User: How does this minibinder sit on its target, Escherichia coli TraJ?

Target: MCALDRRERPLNSQSVNKYILNVQNIYRNSPVPVCVRNKNRKILYANGAFIELFSREDKPLSGESYIRLQVEIFLSSLELECQALGHGSAFCRRFNFHGEIYQIRMENVSFYNDESVVLWQINPFPDYPFFALNQSGSNTNTSDKLTIWNDLSPGTLVVFSFYMLGVGHATIARELGITDRASEDRIKPVKRKIKEFFEHV

Starting design: MTEEEKEALDELQLQVDKFDANFLRLLLFFLEERKEEYERKAEAAKGKDEEKYREYKSDVRAFEIVIADAEEKLRKTEEEIEELEERKRRYKQ

Backbone model:
């Protein structure tokens, strides 16, 4: 199990491009899925293992058509949390994808020119019946629907949707005619739901 | 960057953009469904409970605003997909 590293590190003095080249040199031929994304969900680098893992197609004519997208929503929420923790912060979480359990490690890498990226490293996780049962239960009831969305109040759903679009709380607050604090507070139930739904270790 | 590395990055960005477009389509589907739910709630409250009517109409407006933003982002993403696919076809020639 990965430990959460909470120690703050000095800002990285190298450029994003040089960092990407270093990641590429380390992981190009690795069987470990790796990618680097910026804060707008743009992949700046991914190795072959990552592309292979996430190129598995959903079945568009069945009730399973949204499995990949549901996982992307979860991973994007973790990425946003990682971005908020600052340079050198990292954590690990587990997720189910097509019936297999994986562990993802995300690390915030910030540069002195205000750029930042998140490094993703994904490993297969040993199959524990305990974890597999939790993820199977999620899939059996509403595999073609996102359960995260179904129980949210309108205010929370709207703020969460803006947030997932990469819109900052100041802009969300202005668009909705609420305070910055109210926008931040509305997302808290979603963060709790995501944690309860995906974090069972 | 070498030309080979630029081509690999374009292919990868195409994969990412296709995921983003699918995410946006699913998001829009659920936002539209929830907006319609609250339009129905507003209509049911009209003439019976003015406070709830105003509240539901405010919710509908909030959905309309975020839907418009999501639609704009989807349009931009689809535009990038088309551009990347055109570049991919050219380097195969």
């Amino acid at each position: 199990m990965c430990a959460l590293d909470r120690r703050e590190r000095p800002l990285n003095s190298q450029s994003v491009n040089k960092y990407i080249l270093n990641v590429q040199n380390i992981y190009r031929n690795s069987p470990v899925p790796v990618c680097v994304r910026n804060k707008n969900r743009k992949i700046l680098y991914a190795n072959g293992a990552f592309i292979e893992l996430f190129s598995r197609e959903d079945k568009p004519l069945s009730g399973e058509s949204y499995i990949r997208l549901q996982v992307e929503i979860f991973l994007s929420s973790l990425e946003l949390e990682c971005q908020a923790l600052g340079h050198g912060s990292a954590f690990c979480r587990r997720f189910n994808f097509h019936g297999e359990i994986y562990q993802i490690r995300m690390e915030n890498v910030s540069f002195y020119n205000d750029e930042s990226v998140v490094l993703w490293q994904i490993n297969p996780f040993p199959d524990y019946p305990f974890f597999a049962l939790n993820q199977s239960g999620s899939n059996t009831n509403t595999s073609d629907k996102l359960t995260i969305w179904n129980d949210l109040s309108p205010g929370t759903l709207v703020v969460f949707s803006f947030y997932m679009l990469g819109v900052g709380h100041a802009t969300i607050a202005r668009e909705l005619g609420i305070t910055d604090r109210a926008s931040e507070d509305r997302i808290k139930p979603v963060k709790r739901k995501i944690k309860e739904f995906f974090e069972h270790v | 960057m070498t030309e080979e590395e630029k081509e690999a990055l374009d292919e990868l960005q195409l994969q990412v953009d296709k995921f983003d477009a699918n995410f946006l389509r699913l998001l829009l589907f659920f936002l539209e469904e929830r907006k319609e739910e609250y339009e129905r709630k507003a209509e049911a409250a009209k003439g019976k409970d003015e406070e709830k009517y105003r509240e539901y109409k405010s919710d509908v407006r909030a959905f309309e605003i975020v839907i418009a933003d999501a639609e704009e982002k989807l349009r931009k993403t689809e535009e990038e997909i088309e551009e990347l696919e055109e570049r991919k076809r050219r380097y195969k020639q």

Advisor: All structures and binding effects here are computed predictions, not experimental results. The binder uses two helices. On the first, Leu12 meets target Ile43 and Ile51, Asp20 pairs with target Arg41, and Phe23, Leu27 and Phe30 cover a hydrophobic surface including target Leu69 and Trp149. On the second, Phe63 and Val66 lie along the target helix spanning Pro154 to Phe162. This design is the first parent.

User: What about glutamine 15 to methionine with phenylalanine 30 to tyrosine?

Advisor: Predicted affinity is essentially unchanged, so the parent stays. Met15 still touches target Ser55 but loses glutamine's hydrogen bond. Tyr30 rests against target Trp149 as phenylalanine does, with no evident use for its hydroxyl.

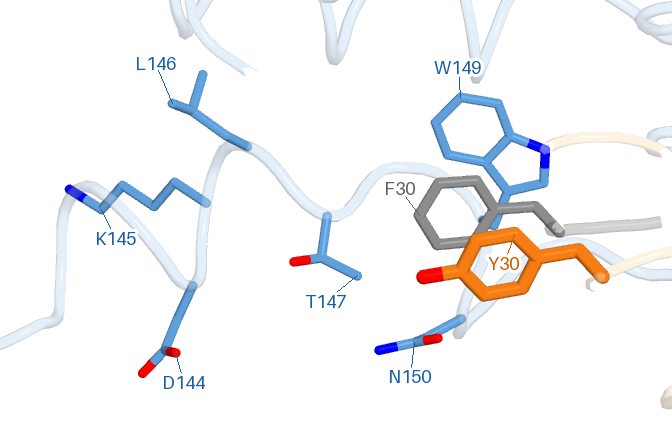
Phenylalanine 30 to tyrosine near target Leu146 and Trp149, with the old side chain gray, the new orange and target residues blue. Dashes in these pictures mark polar contacts in a single prediction; the discussion ignores those that don't recur across predictions.

User: And phenylalanine 19 to tyrosine, asparagine 22 to valine and leucine 26 to methionine?

Advisor: The variant comes out level in the prediction and is set aside. In the parent, all three positions lie by target Leu69. The variant cannot be placed reliably, so its contacts offer no explanation.

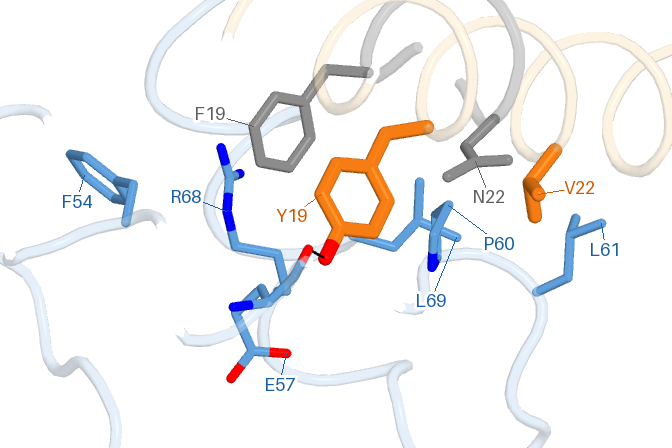
Phenylalanine 19 to tyrosine and asparagine 22 to valine, near target Leu61, Arg68 and Leu69.

User: What if phenylalanine 19 to tyrosine comes with phenylalanine 30 to isoleucine?

Advisor: This variant is expected to be a stronger binder and becomes the parent. Tyr19 keeps target Arg68 and adds Leu69, while Ile30 keeps target Trp149 and adds Leu146. A branched side chain may fit beside that tryptophan better than a ring, though neither substitution can take sole credit.

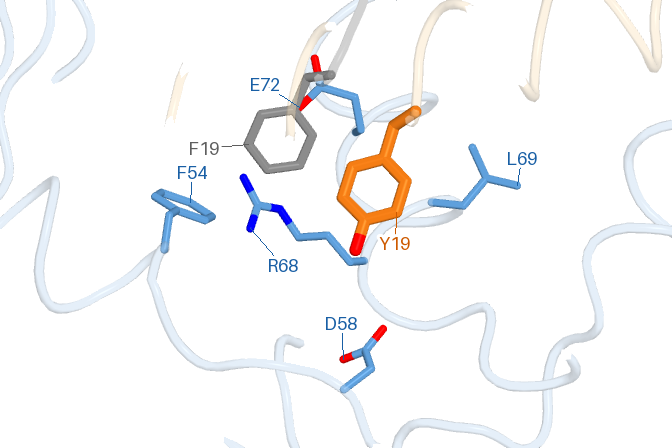
Phenylalanine 19 to tyrosine, with target Asp58, Arg68 and Leu69.

User: How about leucine 12 to tyrosine and tyrosine 19 to valine?

Advisor: Modelled binding holds steady, and neither is kept. Tyr12 occupies leucine's patch of target Ile43, Phe50, Ile51 and Phe54, which apparently has room for a ring. Val19 retains target Arg68 and Leu69 and adds Glu72.

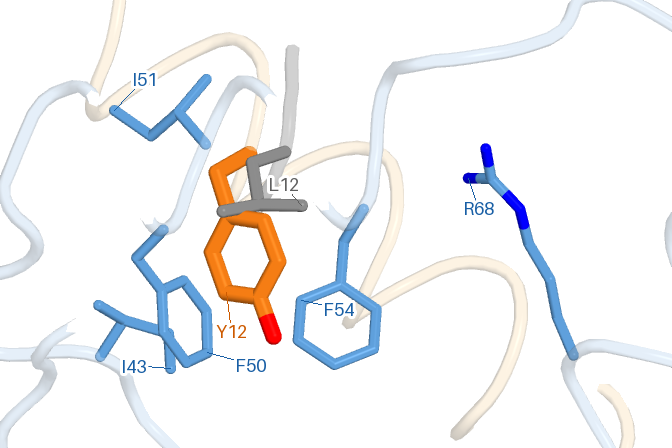
Leucine 12 to tyrosine, among target Ile43, Phe50, Ile51 and Phe54.

User: What does isoleucine 65 to leucine do on the second helix?

Advisor: It is expected to enhance affinity and is carried forward. Ile65 sits against target Phe162, whereas Leu65 only grazes Phe162 and Glu175. The gain belongs to this substitution, but the contacts do not explain it.

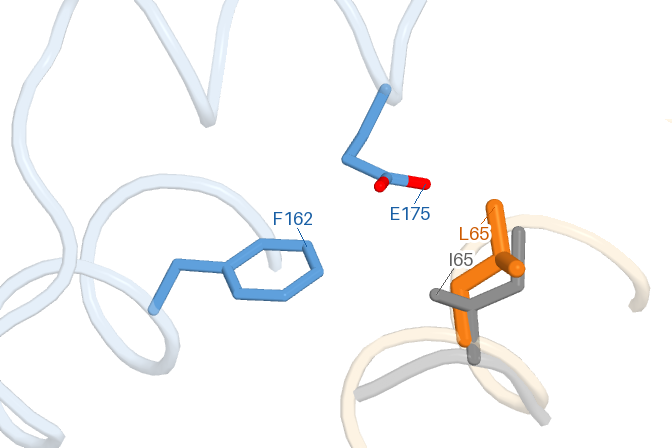
Isoleucine 65 to leucine, beside target Phe162 and Glu175.

User: And methionine 1 to threonine, phenylalanine 63 to leucine and alanine 70 to tyrosine?

Advisor: The variant falls far behind in the prediction and is dropped. In the parent, Met1 is peripheral, Phe63 covers target Pro154, Leu157 and Val158, and Ala70 meets target Leu165. Removing one ring could leave a gap and adding another could cause crowding, but there is no dependable model of this complex to check.

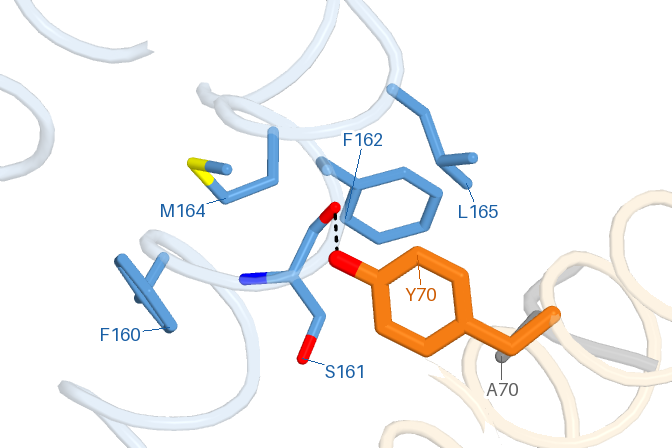
Alanine 70 to tyrosine, near target Ser161, Phe162 and Leu165.

User: What about glutamate 5 to aspartate, isoleucine 30 to valine and aspartate 69 to valine?

Advisor: Expected affinity is similar, leaving the parent in place. Asp5, like glutamate, only skims target Arg28. The shorter Val30 loses its hold on target Leu146 and Trp149. Val69 meets target Phe162 and Leu165 as aspartate does, suggesting that the charge is dispensable.

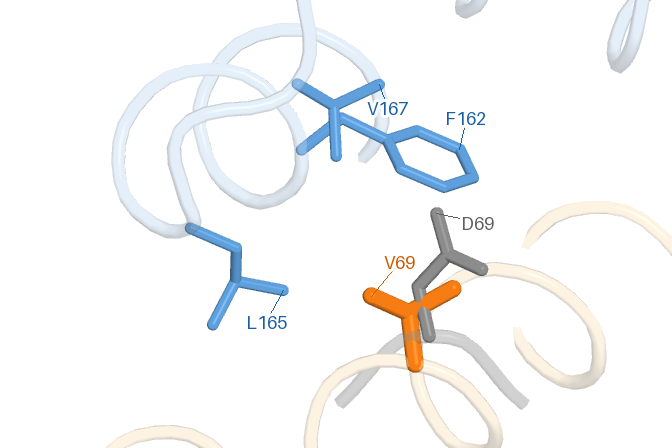
Aspartate 69 to valine, with target Phe162, Leu165 and Val167.

User: And leucine 65 to asparagine with alanine 70 to tyrosine?

Advisor: This is expected to be a much weaker binder and is discarded. The parent's Leu65 and Ala70 lie by target Phe162 and Leu165, but the variant's placement is uncertain. Both large setbacks share Tyr70, which suggests crowding, although neither isolates it.

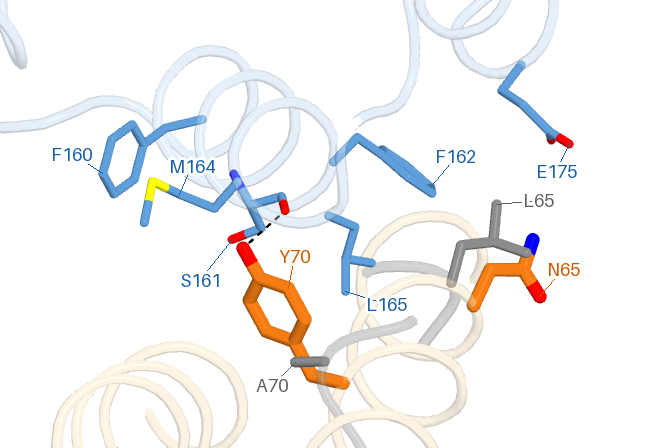
Alanine 70 to tyrosine and leucine 65 to asparagine, near target Phe162, Leu165 and Glu175.

User: How do alanine 62 to leucine and alanine 70 to valine fare?

Advisor: They roughly tie with the parent in the prediction and are not adopted. Leu62 keeps target Val158 and reaches Leu176, while Val70 stays against target Leu165. Modest hydrophobic growth seems tolerated here.

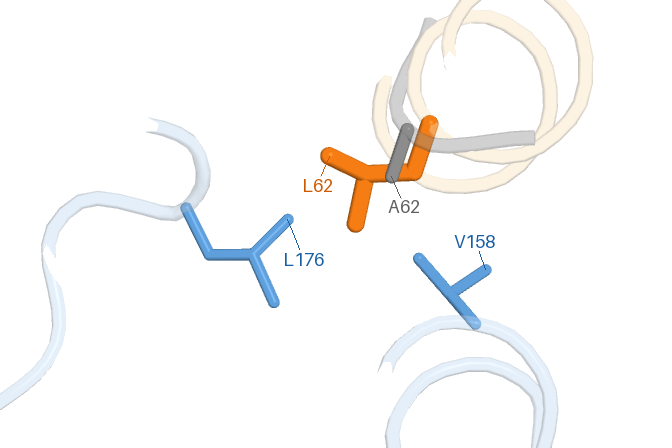
Alanine 62 to leucine, beside target Val158 and Leu176.

User: What about asparagine 22 to valine, leucine 26 to methionine and arginine 34 to asparagine?

Advisor: Together they come out ahead in the prediction, giving a new parent. Leu26 only brushes target Thr142 and Leu146, whereas Met26 settles against target Leu69 and Leu146, perhaps helped by its flexibility. Asn34 keeps target Leu157 but loses arginine's hydrogen bonds to the target backbone at Asn150 and Leu152. Position 22 has no consistent contact before or after. The individual contributions cannot be separated.

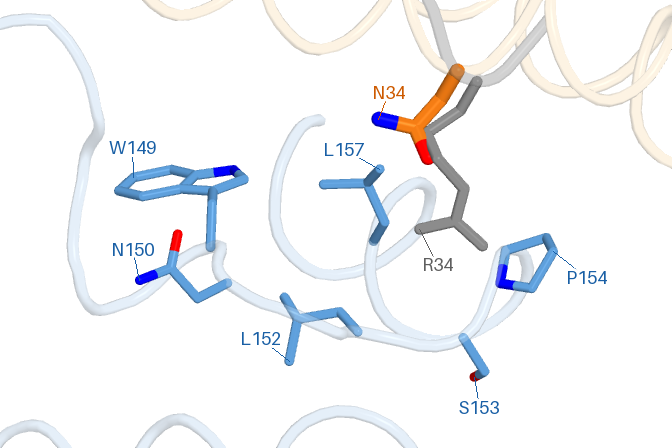
Arginine 34 to asparagine, with target Asn150, Leu152 and Leu157.

User: And glutamine 15 to isoleucine with tyrosine 38 to glutamine?

Advisor: The pair is expected to enhance affinity, and both join the parent. Gln15 lightly touches target Phe54 and Ser55, while Ile15 sits against target Ser55 and Glu57. Gln38 preserves tyrosine's contact with target Pro154. Binder Leu9 also gains target Ala46, and binder Leu12 gains target Ile51 and Phe54, so this end of the first helix may seat more closely.

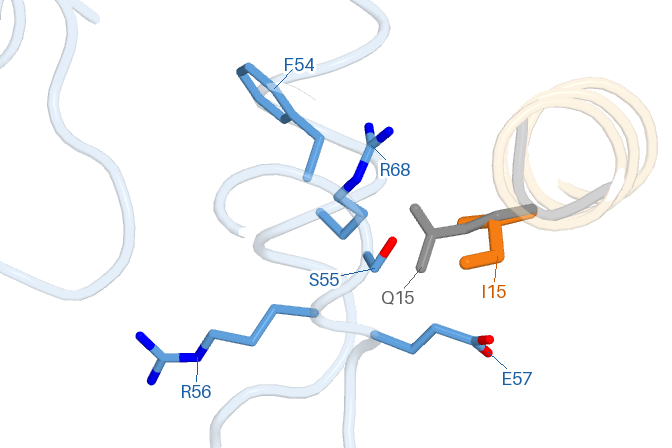
Glutamine 15 to isoleucine, near target Phe54, Ser55 and Glu57.

User: What about leucine 24 to alanine and aspartate 69 to threonine?

Advisor: No real change in affinity is predicted, so the parent stands. Ala24 gives up a marginal contact with target Leu165, and Thr69 keeps target Phe162 but loses Leu165. New contacts from binder Lys18 and Tyr19 to target Leu61 may compensate.

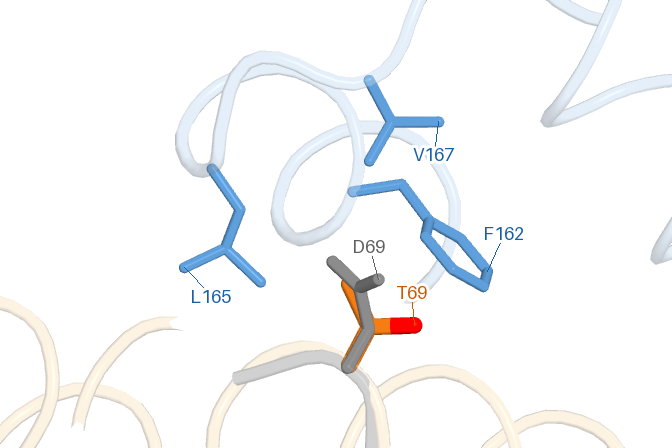
Aspartate 69 to threonine, with target Phe162, Leu165 and Val167.

User: What does phenylalanine 63 to leucine do alone?

Advisor: It is expected to reduce affinity, so Phe63 stays. Leucine retains target Val158 but loses Pro154 and Leu157. The broad ring probably spans neighbouring turns of the target helix in a way leucine cannot.

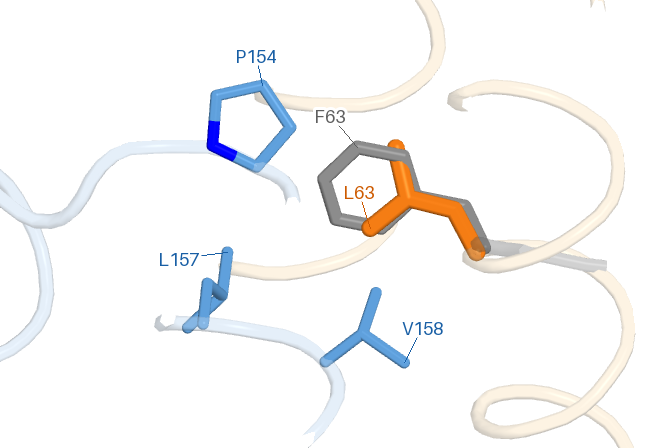
Phenylalanine 63 to leucine, beside target Pro154, Leu157 and Val158.

User: And glutamate 11 to alanine together with phenylalanine 63 to leucine?

Advisor: This variant also comes out behind in the prediction and is not kept. Position 11 makes no lasting target contact in either form, and Leu63 again holds only target Val158, so the missing ring is the likely cause.

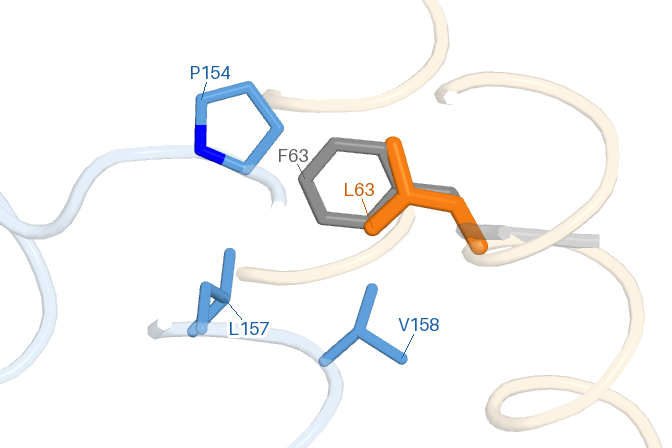
Phenylalanine 63 to leucine, with target Pro154, Leu157 and Val158.

User: Which design is best overall?

Advisor: The current parent, which is expected to be a far stronger binder than the start and has a confidently modelled interface. It carries Ile15, Tyr19, Val22, Met26, Ile30, Asn34, Gln38 and Leu65.

Final design: MTEEEKEALDELQLIVDKYDAVFLRMLLFILEENKEEQERKAEAAKGKDEEKYREYKSDVRAFELVIADAEEKLRKTEEEIEELEERKRRYKQ

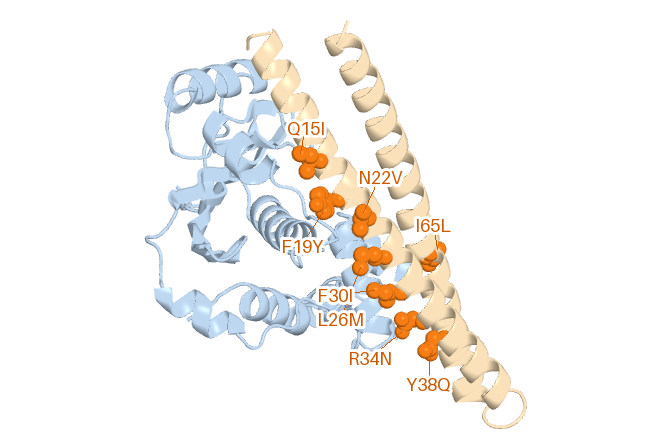
The final complex, with the target pale blue, the binder pale orange and side chains that differ from the start as orange spheres.

User: What does TraJ want from a binder?

Advisor: The predictions favor a long, mostly hydrophobic face across both helices. On the first, binder Leu9 and Leu12 cover the patch around target Ile43, while binder Phe23, Met26, Leu27 and Ile30 cover the region around target Leu146 and Trp149. Ile15 and Tyr19, each adopted alongside another substitution, meet the more polar surface around target Glu57 and Arg68. Binder Gln13 hydrogen-bonds to the target backbone, and acidic Glu5, Asp20 and Glu80 pair with target Arg28, Arg41 and Lys42, respectively.

On the second helix, the predictions favor phenylalanine's ring at 63, leucine over isoleucine at 65, and a small side chain at 70 facing target Leu165, while 62 and 69 appear more permissive. They argue against shrinking Phe63 to leucine and, less certainly, against a residue as bulky as tyrosine at 70.